# A minibinder on a PTS EIIA type-2 domain

The surface covered by the binder was built mainly from two helices of the target, a bacterial PTS EIIA type-2 domain-containing protein. It mixed exposed hydrophobic side chains with charged ones, and the 87-residue minibinder lay across it with its second and third helices. All structures and binding outcomes here came from computation rather than experiment.

Target: MHILNTTQIHFDFIEDSIKANTVEDIFQHVEAGLKNLDNKIRFRRIKKILRLGHEETSYTIGNGVAVLNAKTFGVNRKVIGFLRLSKPVDFKADDGKQCDLIAVILSPQNHGPLHLRRLSRVSRLLKDTKIVDKLREAEDVDVLKILLGSPDAADNSKEVAKAA

Starting binder: SAIAAFIAALIEMMKKEFEKKLKEAKGKAAEDLKLLYKIYKNGLKALLKNPFKTDEEKENEAIETAKVFLKLLKEILKEQKAKEAAQ

The predicted pose of the binder on its target:
Amino acid sequence: MHILNTTQIHFDFIEDSIKANTVEDIFQHVEAGLKNLDNKIRFRRIKKILRLGHEETSYTIGNGVAVLNAKTFGVNRKVIGFLRLSKPVDFKADDGKQCDLIAVILSPQNHGPLHLRRLSRVSRLLKDTKIVDKLREAEDVDVLKILLGSPDAADNSKEVAKAA
Amino acid sequence: SAIAAFIAALIEMMKKEFEKKLKEAKGKAAEDLKLLYKIYKNGLKALLKNPFKTDEEKENEAIETAKVFLKLLKEILKEQKAKEAAQ
Repeated sequence: MHILNTTQIHFDFIEDSIKANTVEDIFQHVEAGLKNLDNKIRFRRIKKILRLGHEETSYTIGNGVAVLNAKTFGVNRKVIGFLRLSKPVDFKADDGKQCDLIAVILSPQNHGPLHLRRLSRVSRLLKDTKIVDKLREAEDVDVLKILLGSPDAADNSKEVAKAA
Repeated sequence: SAIAAFIAALIEMMKKEFEKKLKEAKGKAAEDLKLLYKIYKNGLKALLKNPFKTDEEKENEAIETAKVFLKLLKEILKEQKAKEAAQ
């Protein structure tokens, strides 16, 4: 049994119809999603880390998808979120495409290798053009929740979370 | 520094293994390998910069990170072979 390779990606929040003109606007929407989950989250530190990461490396993975991610003391457990924007925002992606599908992965500072595994699984899921096409075709947030919680999404990126 | 040199050596070893596996990969598998190499290389660079870890902690985490990366490369190619065999 390959328990370490069979886990489901659980999205703690999924938001649709997000209006943003800049990457900074997207950070503010991430703040709102985090506050709805847990009002103890120290968002100011998280925003600073995300901004620094954006300046130093690209969050984009192509085809209009960005994966915001950080290790931080601002969370005490992992948080994975998803935002669909009402219109694309410029992340200065290598492929020249603006991004309308945004994933967020926040891990406790001491989850180094686990953070990279979460990043890999989410990024591989959202690198799949069939999945991305379905996410863009979804009529509303309820369909997004079904697609992101579906066995097809889980099968591509399953991971057993028993050590978490 | 010694920890910087150690991490650079791990990244170079990971690059060589990535390039070997990339020659065997096609389509989605090749894209997954490129994605994983970028993620894990950048993860090691960020680990080096982490001000909250000792050099010993960085060394141990870097070794574990490289091990996981090499295992994932093999799994991606195994998935490719399994899909080809099922056709």

Each mutant was made from, and compared with, the best design so far, called the parent sequence.

## Around target Arg124

With D32N+L73M introduced, the predicted affinity of the binder fell. Binder Asp32, on helix 2, had formed a salt bridge with target Arg124. Neutral Asn32 still lay against the arginine but could not pair with its charge, the likeliest cost, although binder Lys28 gained a bridge to target Asp128. Binder position 73 made no steady contact as either residue.

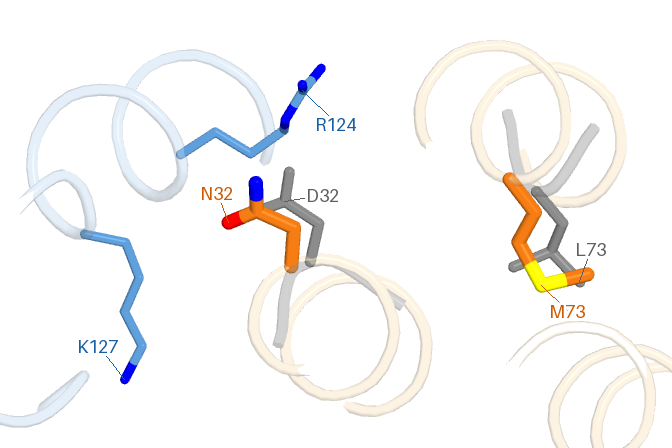
D32N+L73M near target Arg124 and Lys127, with old side chains gray, new ones orange and target residues blue. Dashes in these pictures mark polar contacts in a single prediction; the text follows the consensus of the predictions, so the two can differ.

The L35A+N50D mutant was judged far worse in predicted binding. Binder Leu35, on helix 2, had rested on target Ser123 and Arg124, while binder Asn50, in a loop, only grazed target Gln109. The mutant could not be placed reliably on the target. Alanine removed most of a hydrophobic side chain, a plausible but unisolated cause.

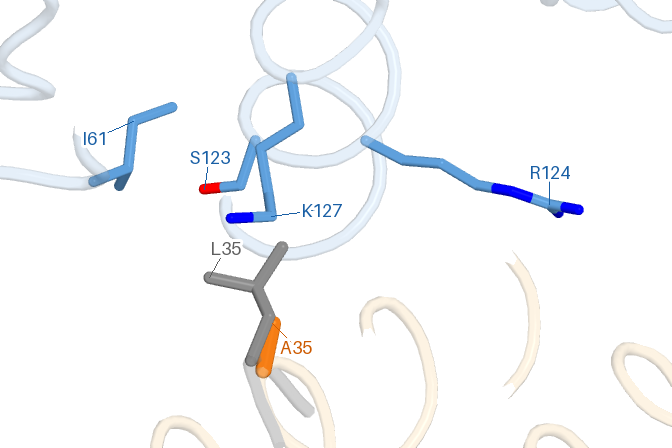
L35A beside target Ile61, Ser123, Arg124 and Lys127.

L35V+L48S gave a binder likely looser than the parent sequence. Binder Val35 touched target Arg124 and Lys127 but no longer Ser123, suggesting that a shorter, β-branched side chain fitted less well. Binder position 48 had no lasting target contact, though polar serine might have disturbed the binder's own packing.

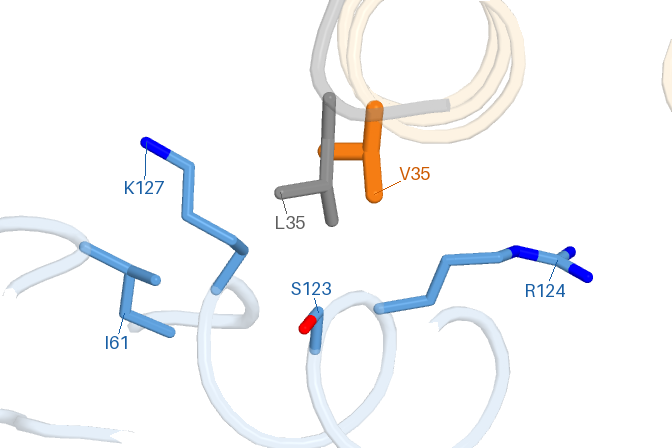
L35V beside target Ile61, Ser123, Arg124 and Lys127.

For L35I+E79V, modelled binding deteriorated. Like valine, binder Ile35 traded target Ser123 for Lys127. Because isoleucine matches leucine in size, this hinted that shape mattered. However, Val79 on binder helix 3 also gave up the salt bridge from Glu79 to target Arg124, so either change could have been responsible.

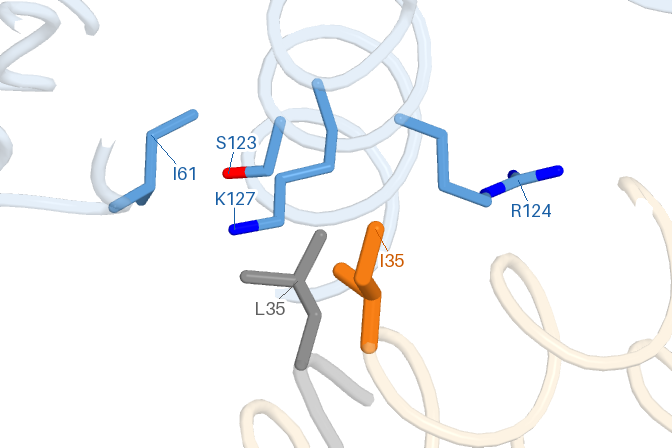
L35I beside target Ile61, Ser123, Arg124 and Lys127.

Under D32N+E79Q, the interface was expected to become much weaker. Both binder carboxylates that had paired with target Arg124 became amides. Asn32 stayed against the arginine, and Gln79 merely brushed target Glu159. Since sizes hardly changed, the loss pointed to a need for negative charge here.

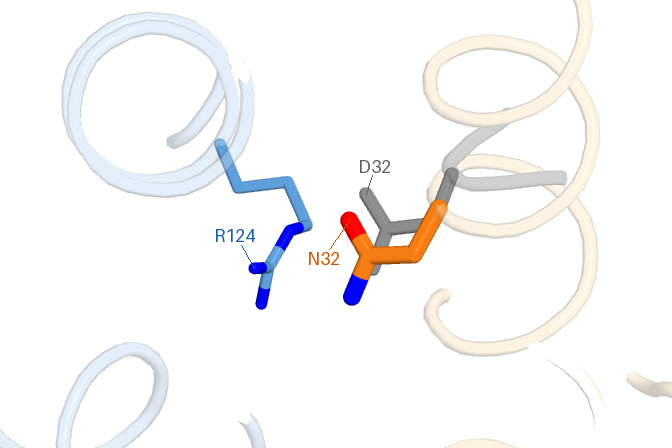
D32N beside target Arg124.

## The binder loop and the flanking helices

The outcome of D32N+F52L+A82K was a large predicted loss of binding. Binder Phe52, in the loop between helices 2 and 3, had lain against target Phe73, whereas binder Ala82 had no steady partner. No dependable complex emerged. Removing an aromatic ring and a salt-bridging charge together may have been too much.

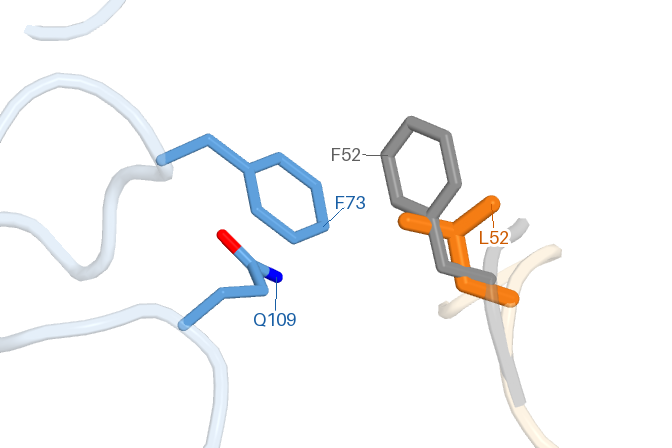
F52L beside target Phe73 and Gln109.

With E31K+L35A+K71P, computed affinity dropped sharply, and the binder's position was again uncertain. Besides trimming binder Leu35, the changes put a positive charge at binder position 31, which had skimmed target Lys127. Proline replaced binder Lys71, which lacked a steady contact, and could have distorted helix 3. Any of these might have hurt.

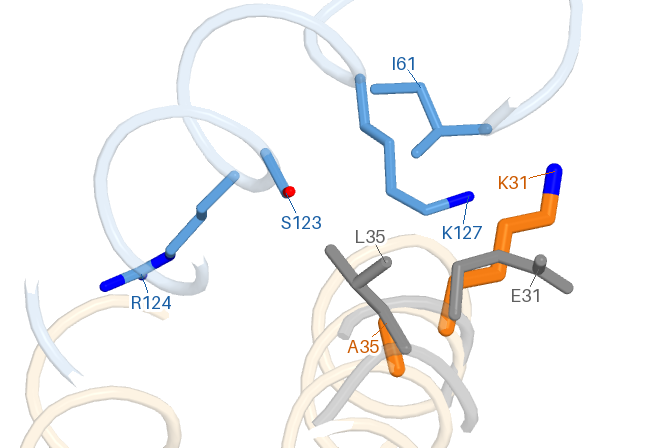
L35A+E31K near target Ile61, Ser123, Arg124 and Lys127.

The L36T+T65V mutant was predicted to bind worse. On binder helix 3, Val65 settled against target Pro113 and Leu116, which threonine had only grazed. On helix 2, however, Thr36 kept just a faint touch where Leu36 had rested on target Ser120. That loss, or threonine's poorer helix propensity, may have outweighed the new hydrophobic contact.

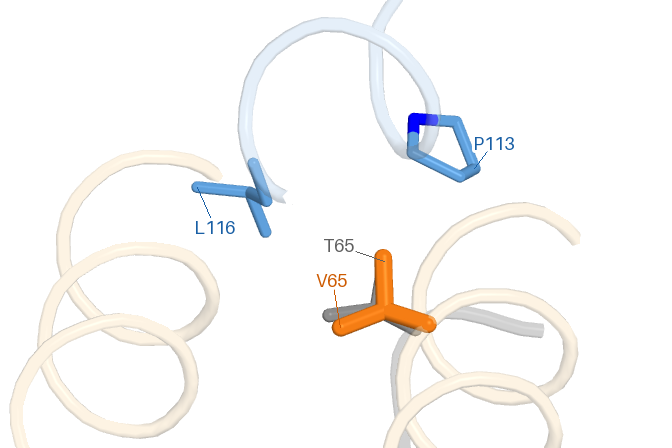
T65V beside target Pro113 and Leu116.

D32N+F52L left the binder likely much looser than the parent sequence. Binder Asn32 lost the bridge to target Arg124, binder Lys28 again paired with target Asp128, and binder Leu52 still met target Phe73. The drop exceeded that of D32N+L73M, suggesting that leucine was a poorer partner than phenylalanine for this aromatic ring.

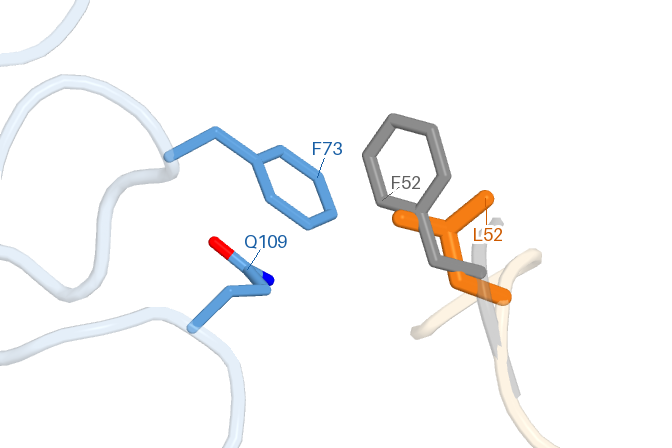
F52L beside target Phe73 and Gln109.

For E61K+E75F, modelled binding deteriorated severely, with no trustworthy placement. Both changes lay on binder helix 3, where Glu61 had bridged to target Lys71 and touched target Pro113, and Glu75 had no regular contact. Reversing one charge and removing another probably suited this lysine- and arginine-bearing surface poorly.

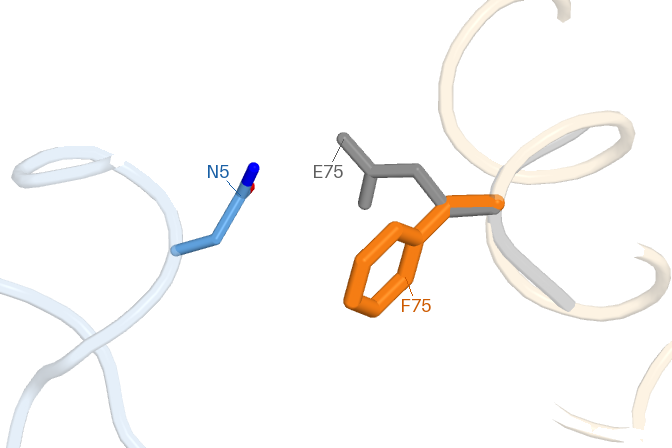
E75F, with the mutant laid onto the earlier design's pose and target Asn5 drawn.

## Along binder helix 2

Under L35V+I39S, the interface was expected to weaken greatly, and no clear binding mode was found. Binder Ile39, one turn from Leu35, had covered target Leu119 and Ser120. L35V had been less damaging alongside L48S, so putting small, polar serine opposite a target leucine probably added to the cost.

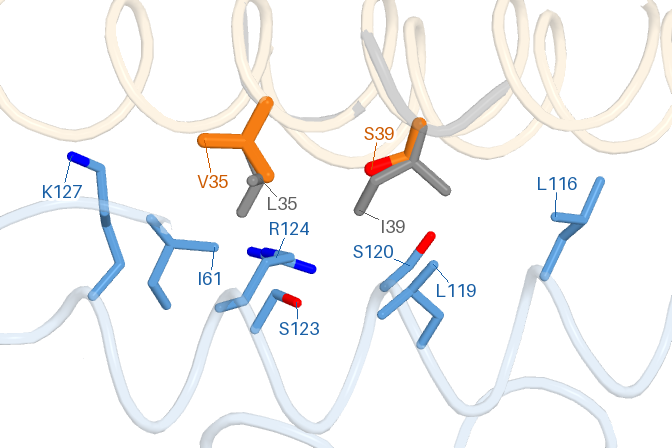
I39S+L35V, laid onto the earlier design's pose, with target Ile61, Leu116, Leu119, Ser120, Ser123, Arg124 and Lys127.

The outcome of L36Y+Y40I+E75T was a large predicted loss of binding. Binder Leu36 and Tyr40 had lain on target Ser120 and Leu116, respectively. The changes moved aromatic bulk one turn along the helix and removed a charge from helix 3. Crowding near target Ser120 was conceivable, but without a reliable complex the contacts could not explain the result.

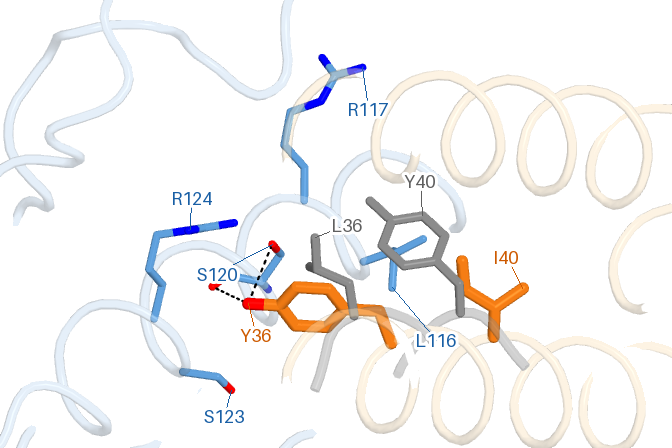
L36Y+Y40I near target Leu116, Arg117, Ser120, Ser123 and Arg124.

With E31A+N42Q, predicted affinity held about steady, and the parent sequence was retained. Binder Glu31 and Asn42 had only brushed target Lys127 and Thr57, and neither replacement kept a steady contact. The bridge from binder Glu61 to target Lys71 also vanished, so none of these interactions appeared essential.

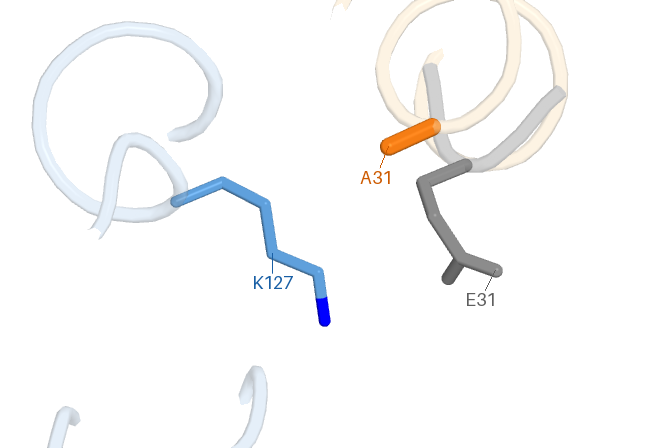
E31A beside target Lys127.

## Binder helix 3 and the adjoining loop

The N42G+L48A+K71E mutant was judged far better in predicted binding and became the parent sequence. Binder Lys71 had made no steady contact, but Glu71 formed a salt bridge with target Arg117. Binder Gly42 lightly touched target Glu56 and Ser58, and binder Ala48 stayed clear of the target.

The binder also shifted. Its Leu35 added contacts with target Ile61 and Lys127, and its Lys38 hydrogen-bonded to the backbone of target Thr60. Its Ile39 left target Ser120, its Glu61 lost the bridge to target Lys71, and its Phe52 moved from target Phe73 to Arg45, Lys48 and Ile49. The charge reversal offered an attractive explanation, but the two smaller side chains might also have allowed the new fit.

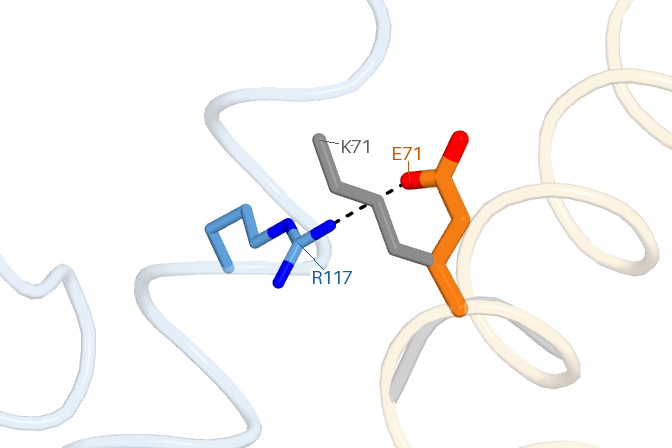
K71E beside target Arg117, with the old binder laid onto the new pose.

A46V+F52L gave a binder likely tighter than the new parent sequence, and both changes were kept. Binder Val46, on helix 2, retained alanine's contact with target Leu52 and also reached Glu56. Binder Leu52 lay on target Arg45 and Ile49, giving up Lys48. Elsewhere, binder Asn50 gained target Ile49 and binder Leu72 gained target Leu116, while binder Leu36 and Tyr40 lost their contacts with target Ser120 and Leu116.

F52L had earlier appeared in much poorer mutants, but those also carried D32N and came from a parent sequence whose Phe52 faced target Phe73. The new surroundings may have suited leucine, or Val46 may have supplied the gain.

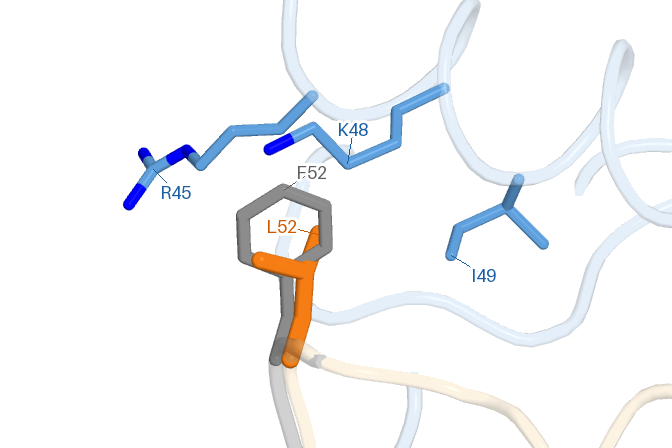
F52L beside target Arg45, Lys48 and Ile49.

## The whole interface

The best design overall carried N42G+A46V+L48A+F52L+K71E. It was predicted to bind far better than the starting binder, with a confidently modelled interface.

Final binder: SAIAAFIAALIEMMKKEFEKKLKEAKGKAAEDLKLLYKIYKGGLKVLAKNPLKTDEEKENEAIETAKVFLELLKEILKEQKAKEAAQ

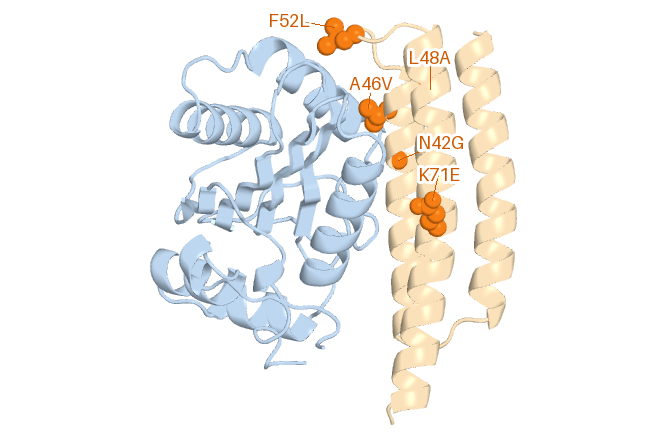
The whole final complex, with the target pale blue, the binder pale orange and side chains that differ from the start as orange spheres.

The predictions favored acidic binder residues facing the target's basic ones: Asp32 and Glu79 at target Arg124, and Glu71 and Glu75 at target Arg117. In the final model, binder Glu64 also paired with target Lys71, and binder Lys49 with target Glu56.

They also favored a hydrophobic strip among those charges. Leucine was preferred at binder position 35, against target Ile61, Ser123, Arg124 and Lys127. Binder Ile39, Val68 and Leu72 gathered around target Leu116, while binder Val46 covered target Leu52. Binder position 52 appeared to depend on its setting, with phenylalanine favored against target Phe73 and leucine accommodated against target Ile49.

Although no change was tested alone, the predictions argued against neutralizing the partners of target Arg124, shrinking or β-branching binder Leu35, making binder Ile39 small and polar, or putting proline or extra positive charge into the binding stretch of helix 3.